The target was a DUF1269 domain-containing protein from an Anaerolineales bacterium, and the sequence used may be just one domain of it. Its binding site was a largely helical, hydrophobic surface bordered by loops and a few acidic side chains. The binder was a minibinder of 63 residues. Every structure and outcome described here was computed, and none was measured.

Target sequence: MSTLLVLTFDNKTGARVMVDQVQTLQRQQLITLADAATVIRQEDGRIKIKQLNNLVGAGAFGGAFWGLFVGTLFWSSWLDPAKADCAPPKTPNCGLDEAFMLEVHSAIKAGYSALFMIVAYVANEEVYVTLAENTATFQKAYLSPESEAMLSEAFGVVEEF

Starting binder sequence: SISFSEIFSFLVEYVKMYRRGASEEEYEEFVEEMEKEFGSEKAKELLEYIKFVIKEFEEERKQ

The starting binder docked mainly through its first and third helices. The first ran from the target's Glu98 and Met101, across Phe65, Leu68 and Thr72, to Ala154 and Phe155. The third lay along the target from Gly63 to Ser77. Each mutant was made from the best design so far, initially the starting binder, and compared with it. All edits were to the binder.

The first mutant carried F4P. In the binder's first helix, Phe4 rested against the target's Phe69, Thr72, Leu73, Trp78 and Met101, with a backbone hydrogen bond to Glu98. The edit was predicted to be harmless but brought no gain, so it was not kept. Proline lost that bond and sat against the target's Glu98, Met101 and Leu102. Helices often accept proline in their first turn, which may explain the tolerance.

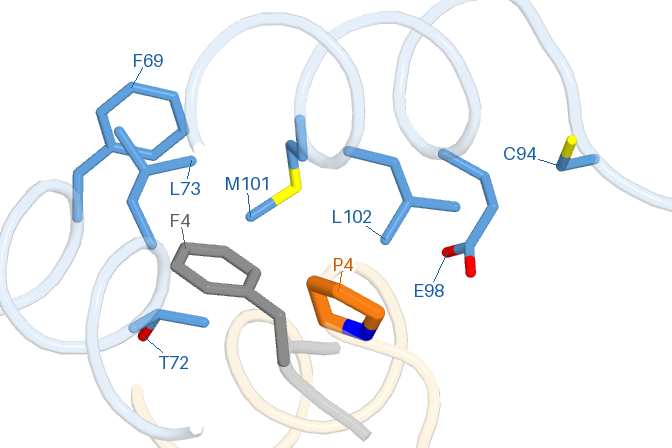
F4P near the target's Glu98, Met101 and Leu102, with the old side chain gray, the new one orange and target residues blue. Dashes in these pictures mark polar contacts in a single prediction; the text goes by what most predictions agree on, which may be fewer bonds.

Another mutant combined F4Y, at the same position, with K42T in the third helix, where lysine lay against the target's Trp75 and Ser77. Predicted binding was about unchanged, and neither edit was retained. Tyr4 hydrogen-bonded to the target's Ser76 and reached Leu102 and His105, while Thr42 only grazed Leu79. Gains and losses may have balanced, or both may have been small.

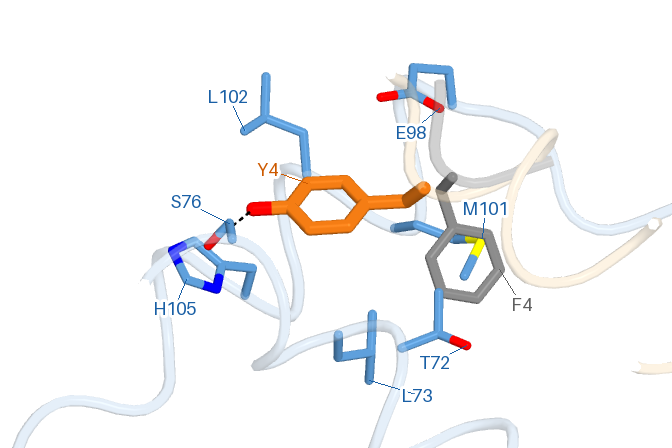
F4Y among the target's Thr72, Ser76, Met101 and His105.

F4Y was also tried alone, adding just a hydroxyl to the ring that lay by the target's Thr72, Leu73 and Met101. It was predicted to be harmless, and Phe4 stayed. Tyrosine preserved those contacts and the backbone bond to Glu98, but made no bond to Ser76. The hydroxyl apparently fitted without adding much.

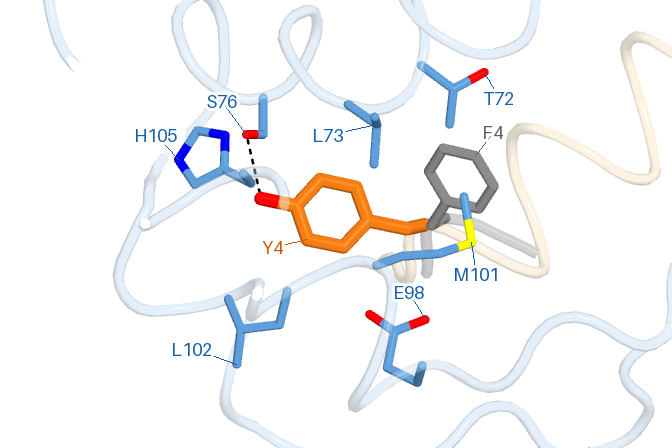
F4Y beside the target's Leu73, Glu98 and Leu102.

E6R and K16Y both altered the first helix. Glu6 had only brushed the target's Lys90, whereas Lys16 lay against Glu153 and Ala154 and formed a salt bridge with Glu153. The pair was predicted to be neutral and was dropped. Arg6 met the target's Pro89 and hydrogen-bonded to the backbone of Thr91. Tyr16 kept the packing without the salt bridge, suggesting that this charge pair was dispensable or compensated.

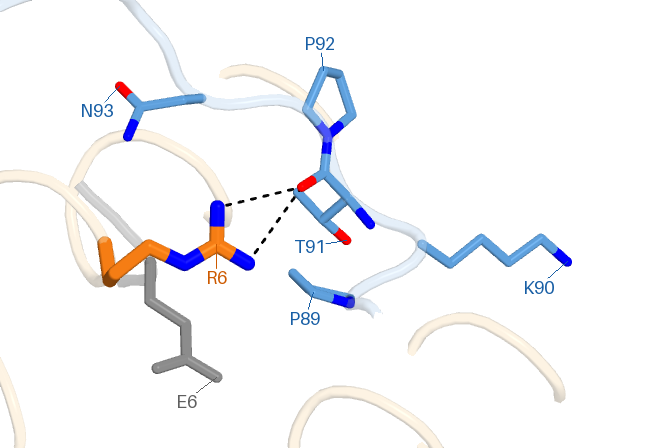
E6R by the target's Pro89, Lys90 and Thr91.

E45L and L46F changed neighbors in the third helix. Glu45 hydrogen-bonded to the target's Trp75, and Leu46 leaned on the same residue. Together they were predicted to weaken binding and were discarded. The mutant could not be docked reliably. Leucine cannot replace glutamate's hydrogen bond, and phenylalanine may have crowded the tryptophan, but the effects were not separated.

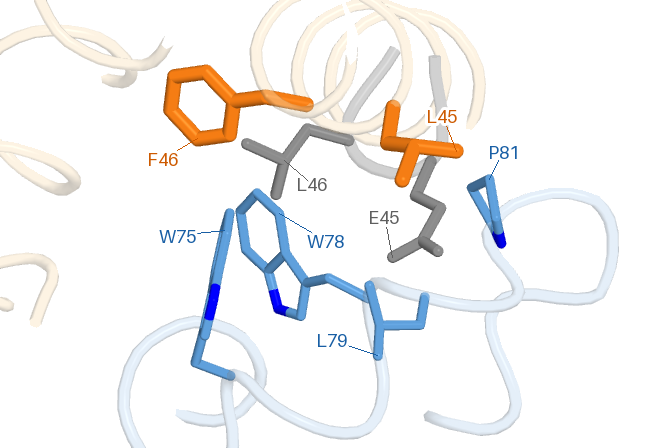
E45L and L46F near the target's Trp75, Trp78 and Leu79.

F57P replaced a ring late in the third helix that covered the target's Gly63, Ala64 and Gly67. The edit was predicted to be harmless, though without benefit, and was not adopted. Pro57 made no lasting contact with the target. Since proline also tends to disturb helices, this end of the binder probably contributed little at this stage.

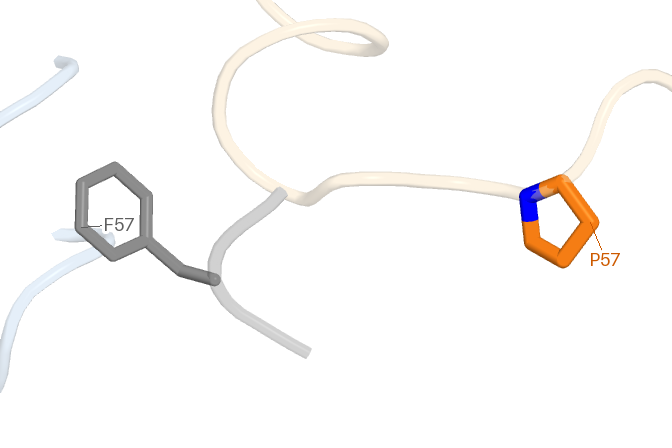
F57P, with the old binder laid onto the new pose and no target residue close enough to draw.

F4Y was next paired with R61K. Phe4 sat by the target's Thr72, Leu73 and Met101, while Arg61, near the binder's C-terminus, scarcely reached Val157. The combination was predicted to make little difference and was set aside. Tyr4 now hydrogen-bonded to the target's His105, and Lys61 found no steady partner. Again, a new hydrogen bond in the model brought no evident advantage.

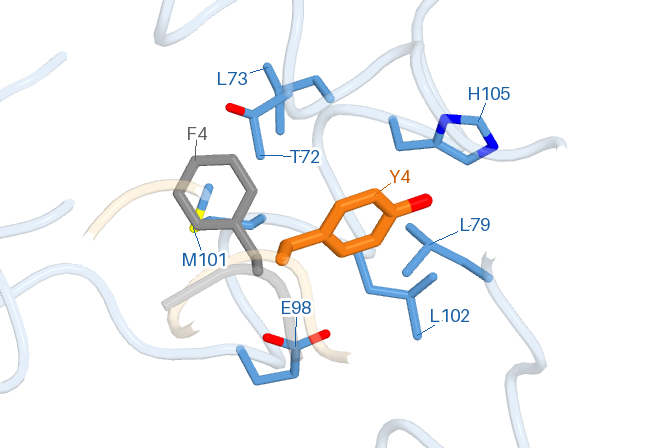
F4Y near the target's Leu79, Met101 and His105.

F4Q and F8L replaced rings one turn apart. Phe4 covered the target's patch around Met101, and Phe8 nestled among Phe65, Leu68, Phe69, Cys94 and Leu151. This mutant was predicted to be severely harmful and was rejected. No trustworthy binding arrangement emerged. Because position 4 had tolerated proline, the smaller side chain at position 8 was the stronger suspect, although polar glutamine may have contributed.

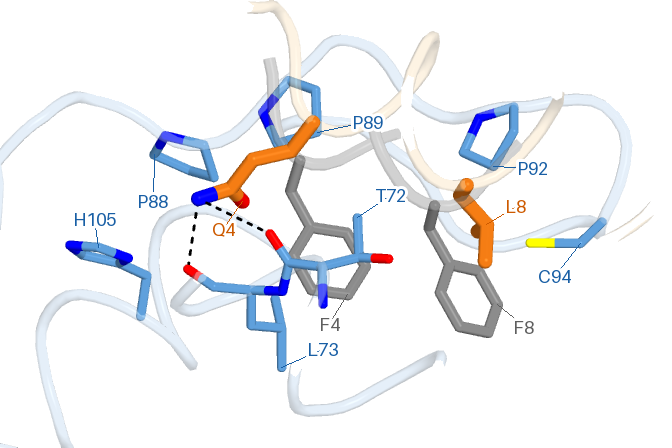
F4Q and F8L near the target's Thr72, Leu73, Cys94 and His105.

S1A and F8N changed the binder's first residue, which touched the target's Lys83, and the ring seated between Phe65 and Leu151. They were predicted to weaken binding greatly and were not kept. The binder's placement became uncertain. Small, polar asparagine would suit that hydrophobic pocket poorly, a likelier cause than the terminal edit, though neither was tested alone.

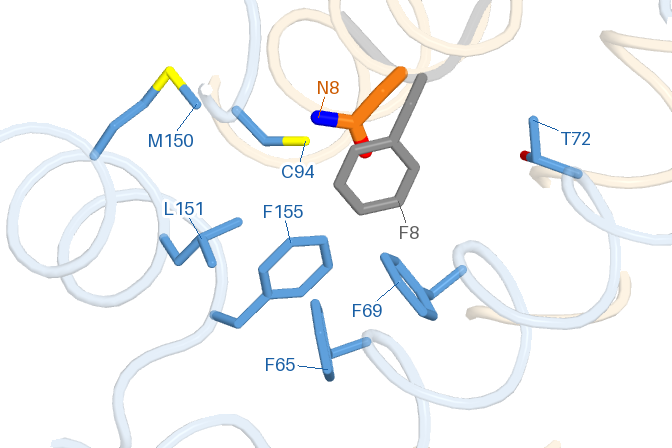
F8N, with the mutant laid onto the earlier design's pose, near the target's Phe65, Phe69 and Leu151.

F10Y came together with L46F. Phe10, in the first helix, had no consistent target contact, while Leu46 adjoined the target's Trp75. The pair was predicted to be harmful and was dropped, and the model gave no dependable complex. Both mutants containing L46F had now fared worse, hinting that a rigid ring fitted badly there, although each carried a second edit.

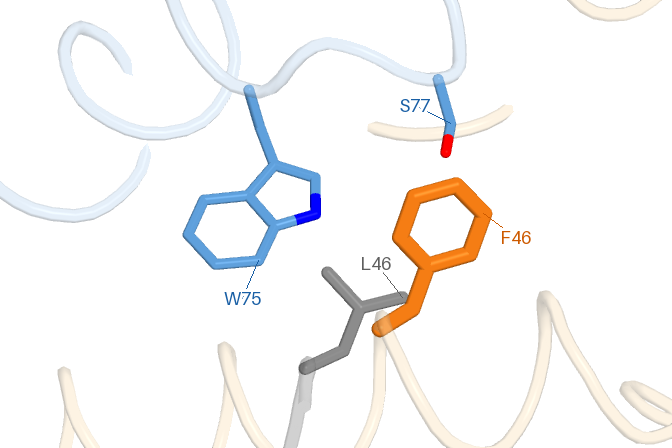
L46F beside the target's Trp75 and Ser77.

L46M and R61F both lay in the third helix, where Leu46 met the target's Trp75 and Arg61 made only glancing contact with Val157. They were predicted to strengthen binding, and this mutant became the best design so far. Met46 stayed against Trp75, and the binder's new Phe61 settled on the target's Ala64. Flexible methionine may adapt well to the tryptophan, and the ring may extend the hydrophobic interface, but neither could be credited separately.

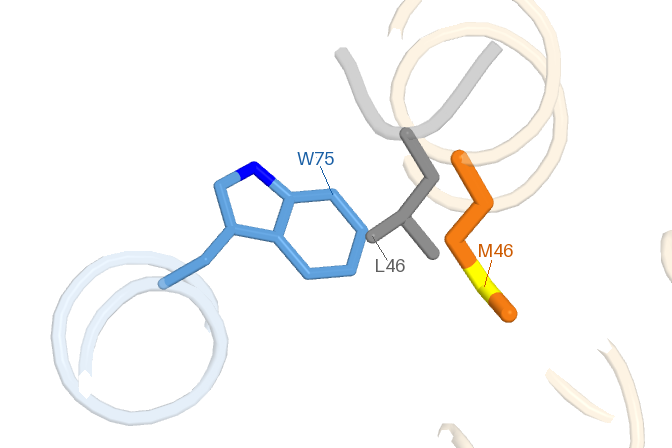
L46M against the target's Trp75.

On this new background, I50R and F57L replaced an isoleucine touching the target's Leu68 and a ring over Gly63 and Ala64. The edits were predicted to be very harmful and were discarded. The binder shifted, Arg50 held no steady contact, and Leu57 moved to the target's Leu68. The binder's Phe4 also lost its backbone bond to Glu98. Since position 57 had earlier accepted proline, putting a charge at hydrophobic position 50 seemed the more probable cause.

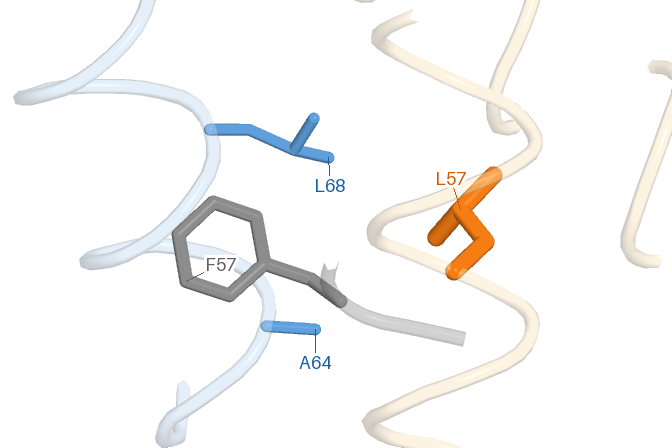
F57L near the target's Ala64 and Leu68, with the old binder laid onto the new pose.

L11W and R19H returned to the first helix. Leu11 touched the target's Leu68, and Arg19 hydrogen-bonded to the backbone of Glu153 and Ala154. This mutant was predicted to weaken binding and was not retained. Trp11 reached both Leu68 and Trp75, but the binder's Met46 lost Trp75, and His19 no longer engaged the target. Histidine was probably too short to replace arginine, and the bulky tryptophan may have displaced useful packing.

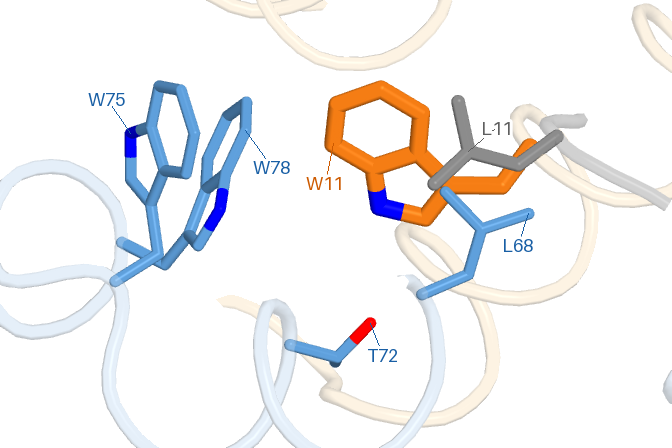
L11W among the target's Leu68, Thr72, Trp75 and Trp78.

Another mutant joined F4Y to F61R, which restored the original arginine. The binder's Phe4 lay across the target from Thr72 to His105, and its Phe61 rested on Ala64. The combination was predicted to be harmful and was rejected. The binder moved, and although Tyr4 hydrogen-bonded to the target's His105, Arg61 had no stable partner. F4Y had been neutral before, so the result suggested that the ring at position 61 mattered.

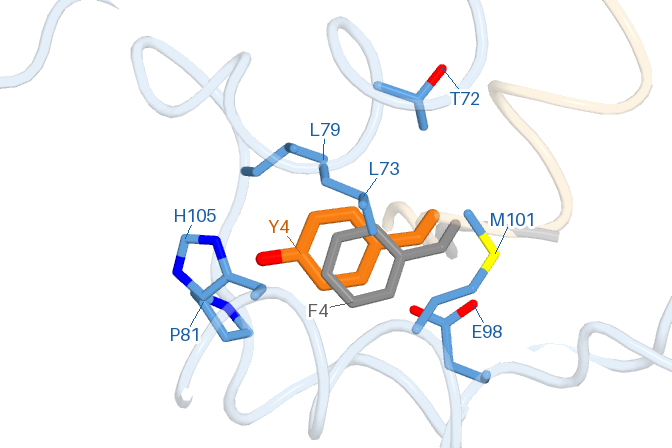
F4Y by the target's Leu73, Leu79 and His105.

F8W and V15L enlarged two side chains of the first helix. Phe8 occupied the target's pocket lined by Phe65, Leu68, Phe69 and Leu151, while Val15 met Ala154 and Phe155. Binding was predicted to weaken sharply, and both edits were dropped. No reliable docked structure was found. Either larger side chain could have overfilled its space and held the helix off the target.

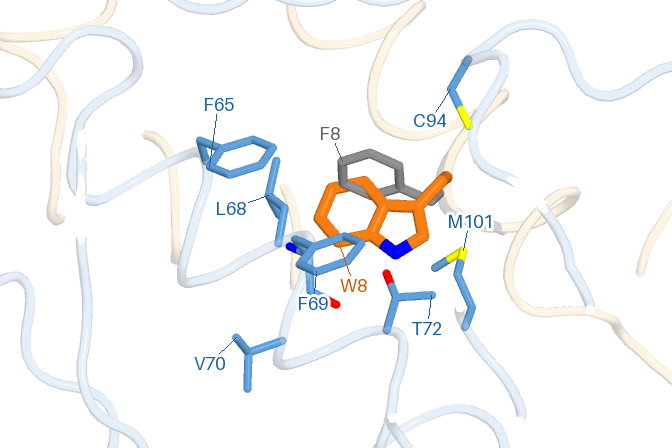
F8W, with the mutant laid onto the earlier design's pose, among the target's Phe65, Leu68 and Phe69.

F57H alone exchanged the ring over the target's Gly63 and Ala64 for a smaller, more polar one. It was predicted to be helpful and joined L46M and R61F in the best design so far. His57 touched the same residues, while the binder's Ser9 gained a hydrogen bond to the backbone of the target's Pro92. Histidine may suit the exposed backbone around a glycine, but the local contacts did not explain the gain.

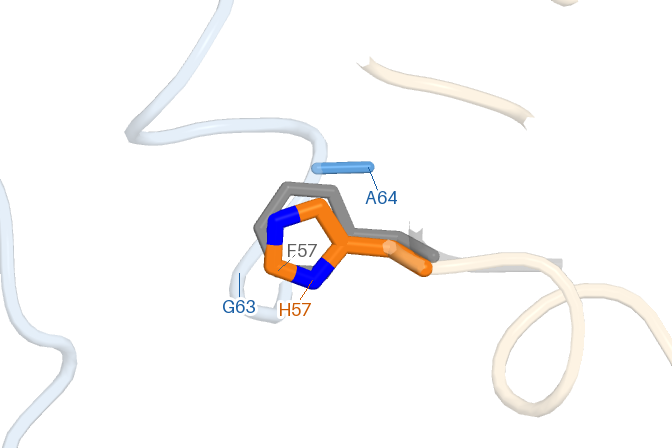
F57H beside the target's Gly63 and Ala64.

F8A and F10S removed two rings from the first helix. Phe8 filled the target's pocket around Phe65 and Leu151, whereas Phe10 just skimmed Thr91. The pair was predicted to be strongly harmful and was discarded. Ala8 retained only a faint contact with the target's Cys94, and Ser10 had no steady contact. The emptied pocket was the likely cause, though losing Phe10 might also have loosened the binder's fold.

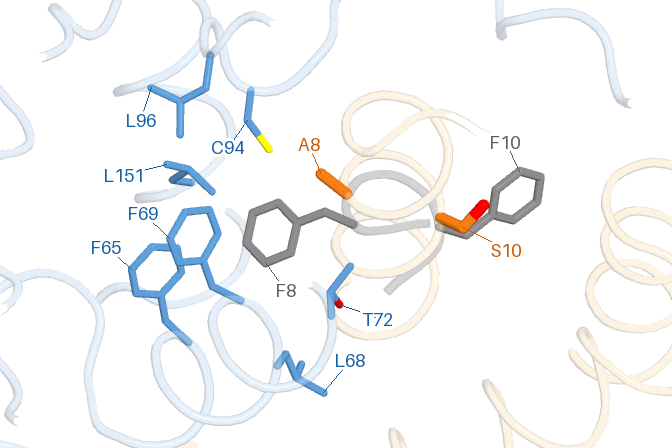
F8A and F10S near the target's Phe65, Leu68, Cys94 and Leu151.

E6L and Y49F each removed a polar group. Glu6 hardly touched the target's Pro88, while Tyr49, in the third helix, lay against Gly67, Leu68 and Gly71 and hydrogen-bonded to the backbone of Gly67. The edits were predicted to strengthen binding, and both were carried forward. Phe49 gave up the bond and lay against the target's Leu68, Gly71 and Trp75, while Leu6 had no consistent partner. The ring may have seated better without its hydroxyl, or leucine may have stabilized the first helix.

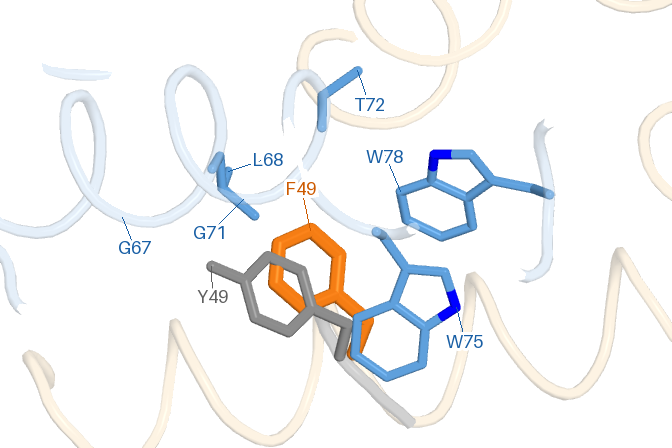
Y49F among the target's Gly67, Leu68, Gly71 and Trp75.

That mutant was the best design overall, carrying E6L, L46M, Y49F, F57H and R61F. Its interface was modelled with confidence, and it was predicted to bind far better than the starting binder.

Final binder sequence: SISFSLIFSFLVEYVKMYRRGASEEEYEEFVEEMEKEFGSEKAKEMLEFIKFVIKEHEEEFKQ

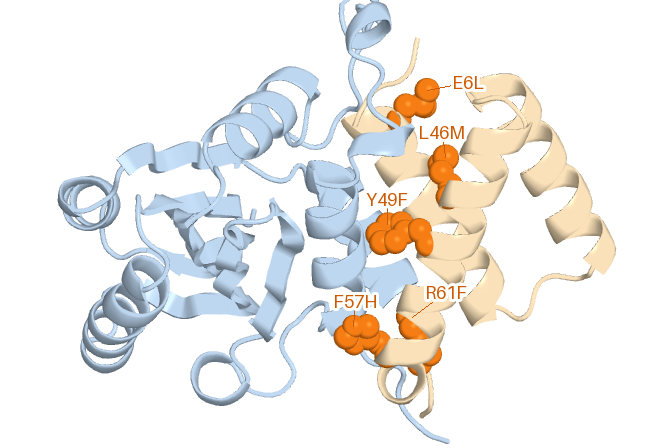
The final complex, with the target pale blue, the binder pale orange and side chains that differ from the start as orange spheres.

For this target, the predictions favored a first helix anchored by Phe8 among the target's Phe65, Leu68, Phe69, Thr72 and Leu151. Every mutant that altered this ring fared far worse, though each carried another edit. Binder position 4 made broad contact but also accepted tyrosine or proline. Further along, the favored designs kept compact Val15 against the target's Ala154 and Phe155, and Arg19 bonded to the nearby backbone.

On the binder's third helix, the predictions favored a mostly nonpolar face: flexible Met46 by the target's tryptophans, Phe49 and Ile50 against Leu68, and His57 and Phe61 over Ala64. Only the histidine's benefit was shown in isolation. The changes to avoid, all inferred from paired edits, were resizing position 8, a rigid ring at 46, a charge at 50, a return to arginine at 61, and extra bulk at 11 or 15 or a shorter side chain at 19. Overall, well-fitted hydrophobic packing appeared to count for more in the predictions than added hydrogen bonds.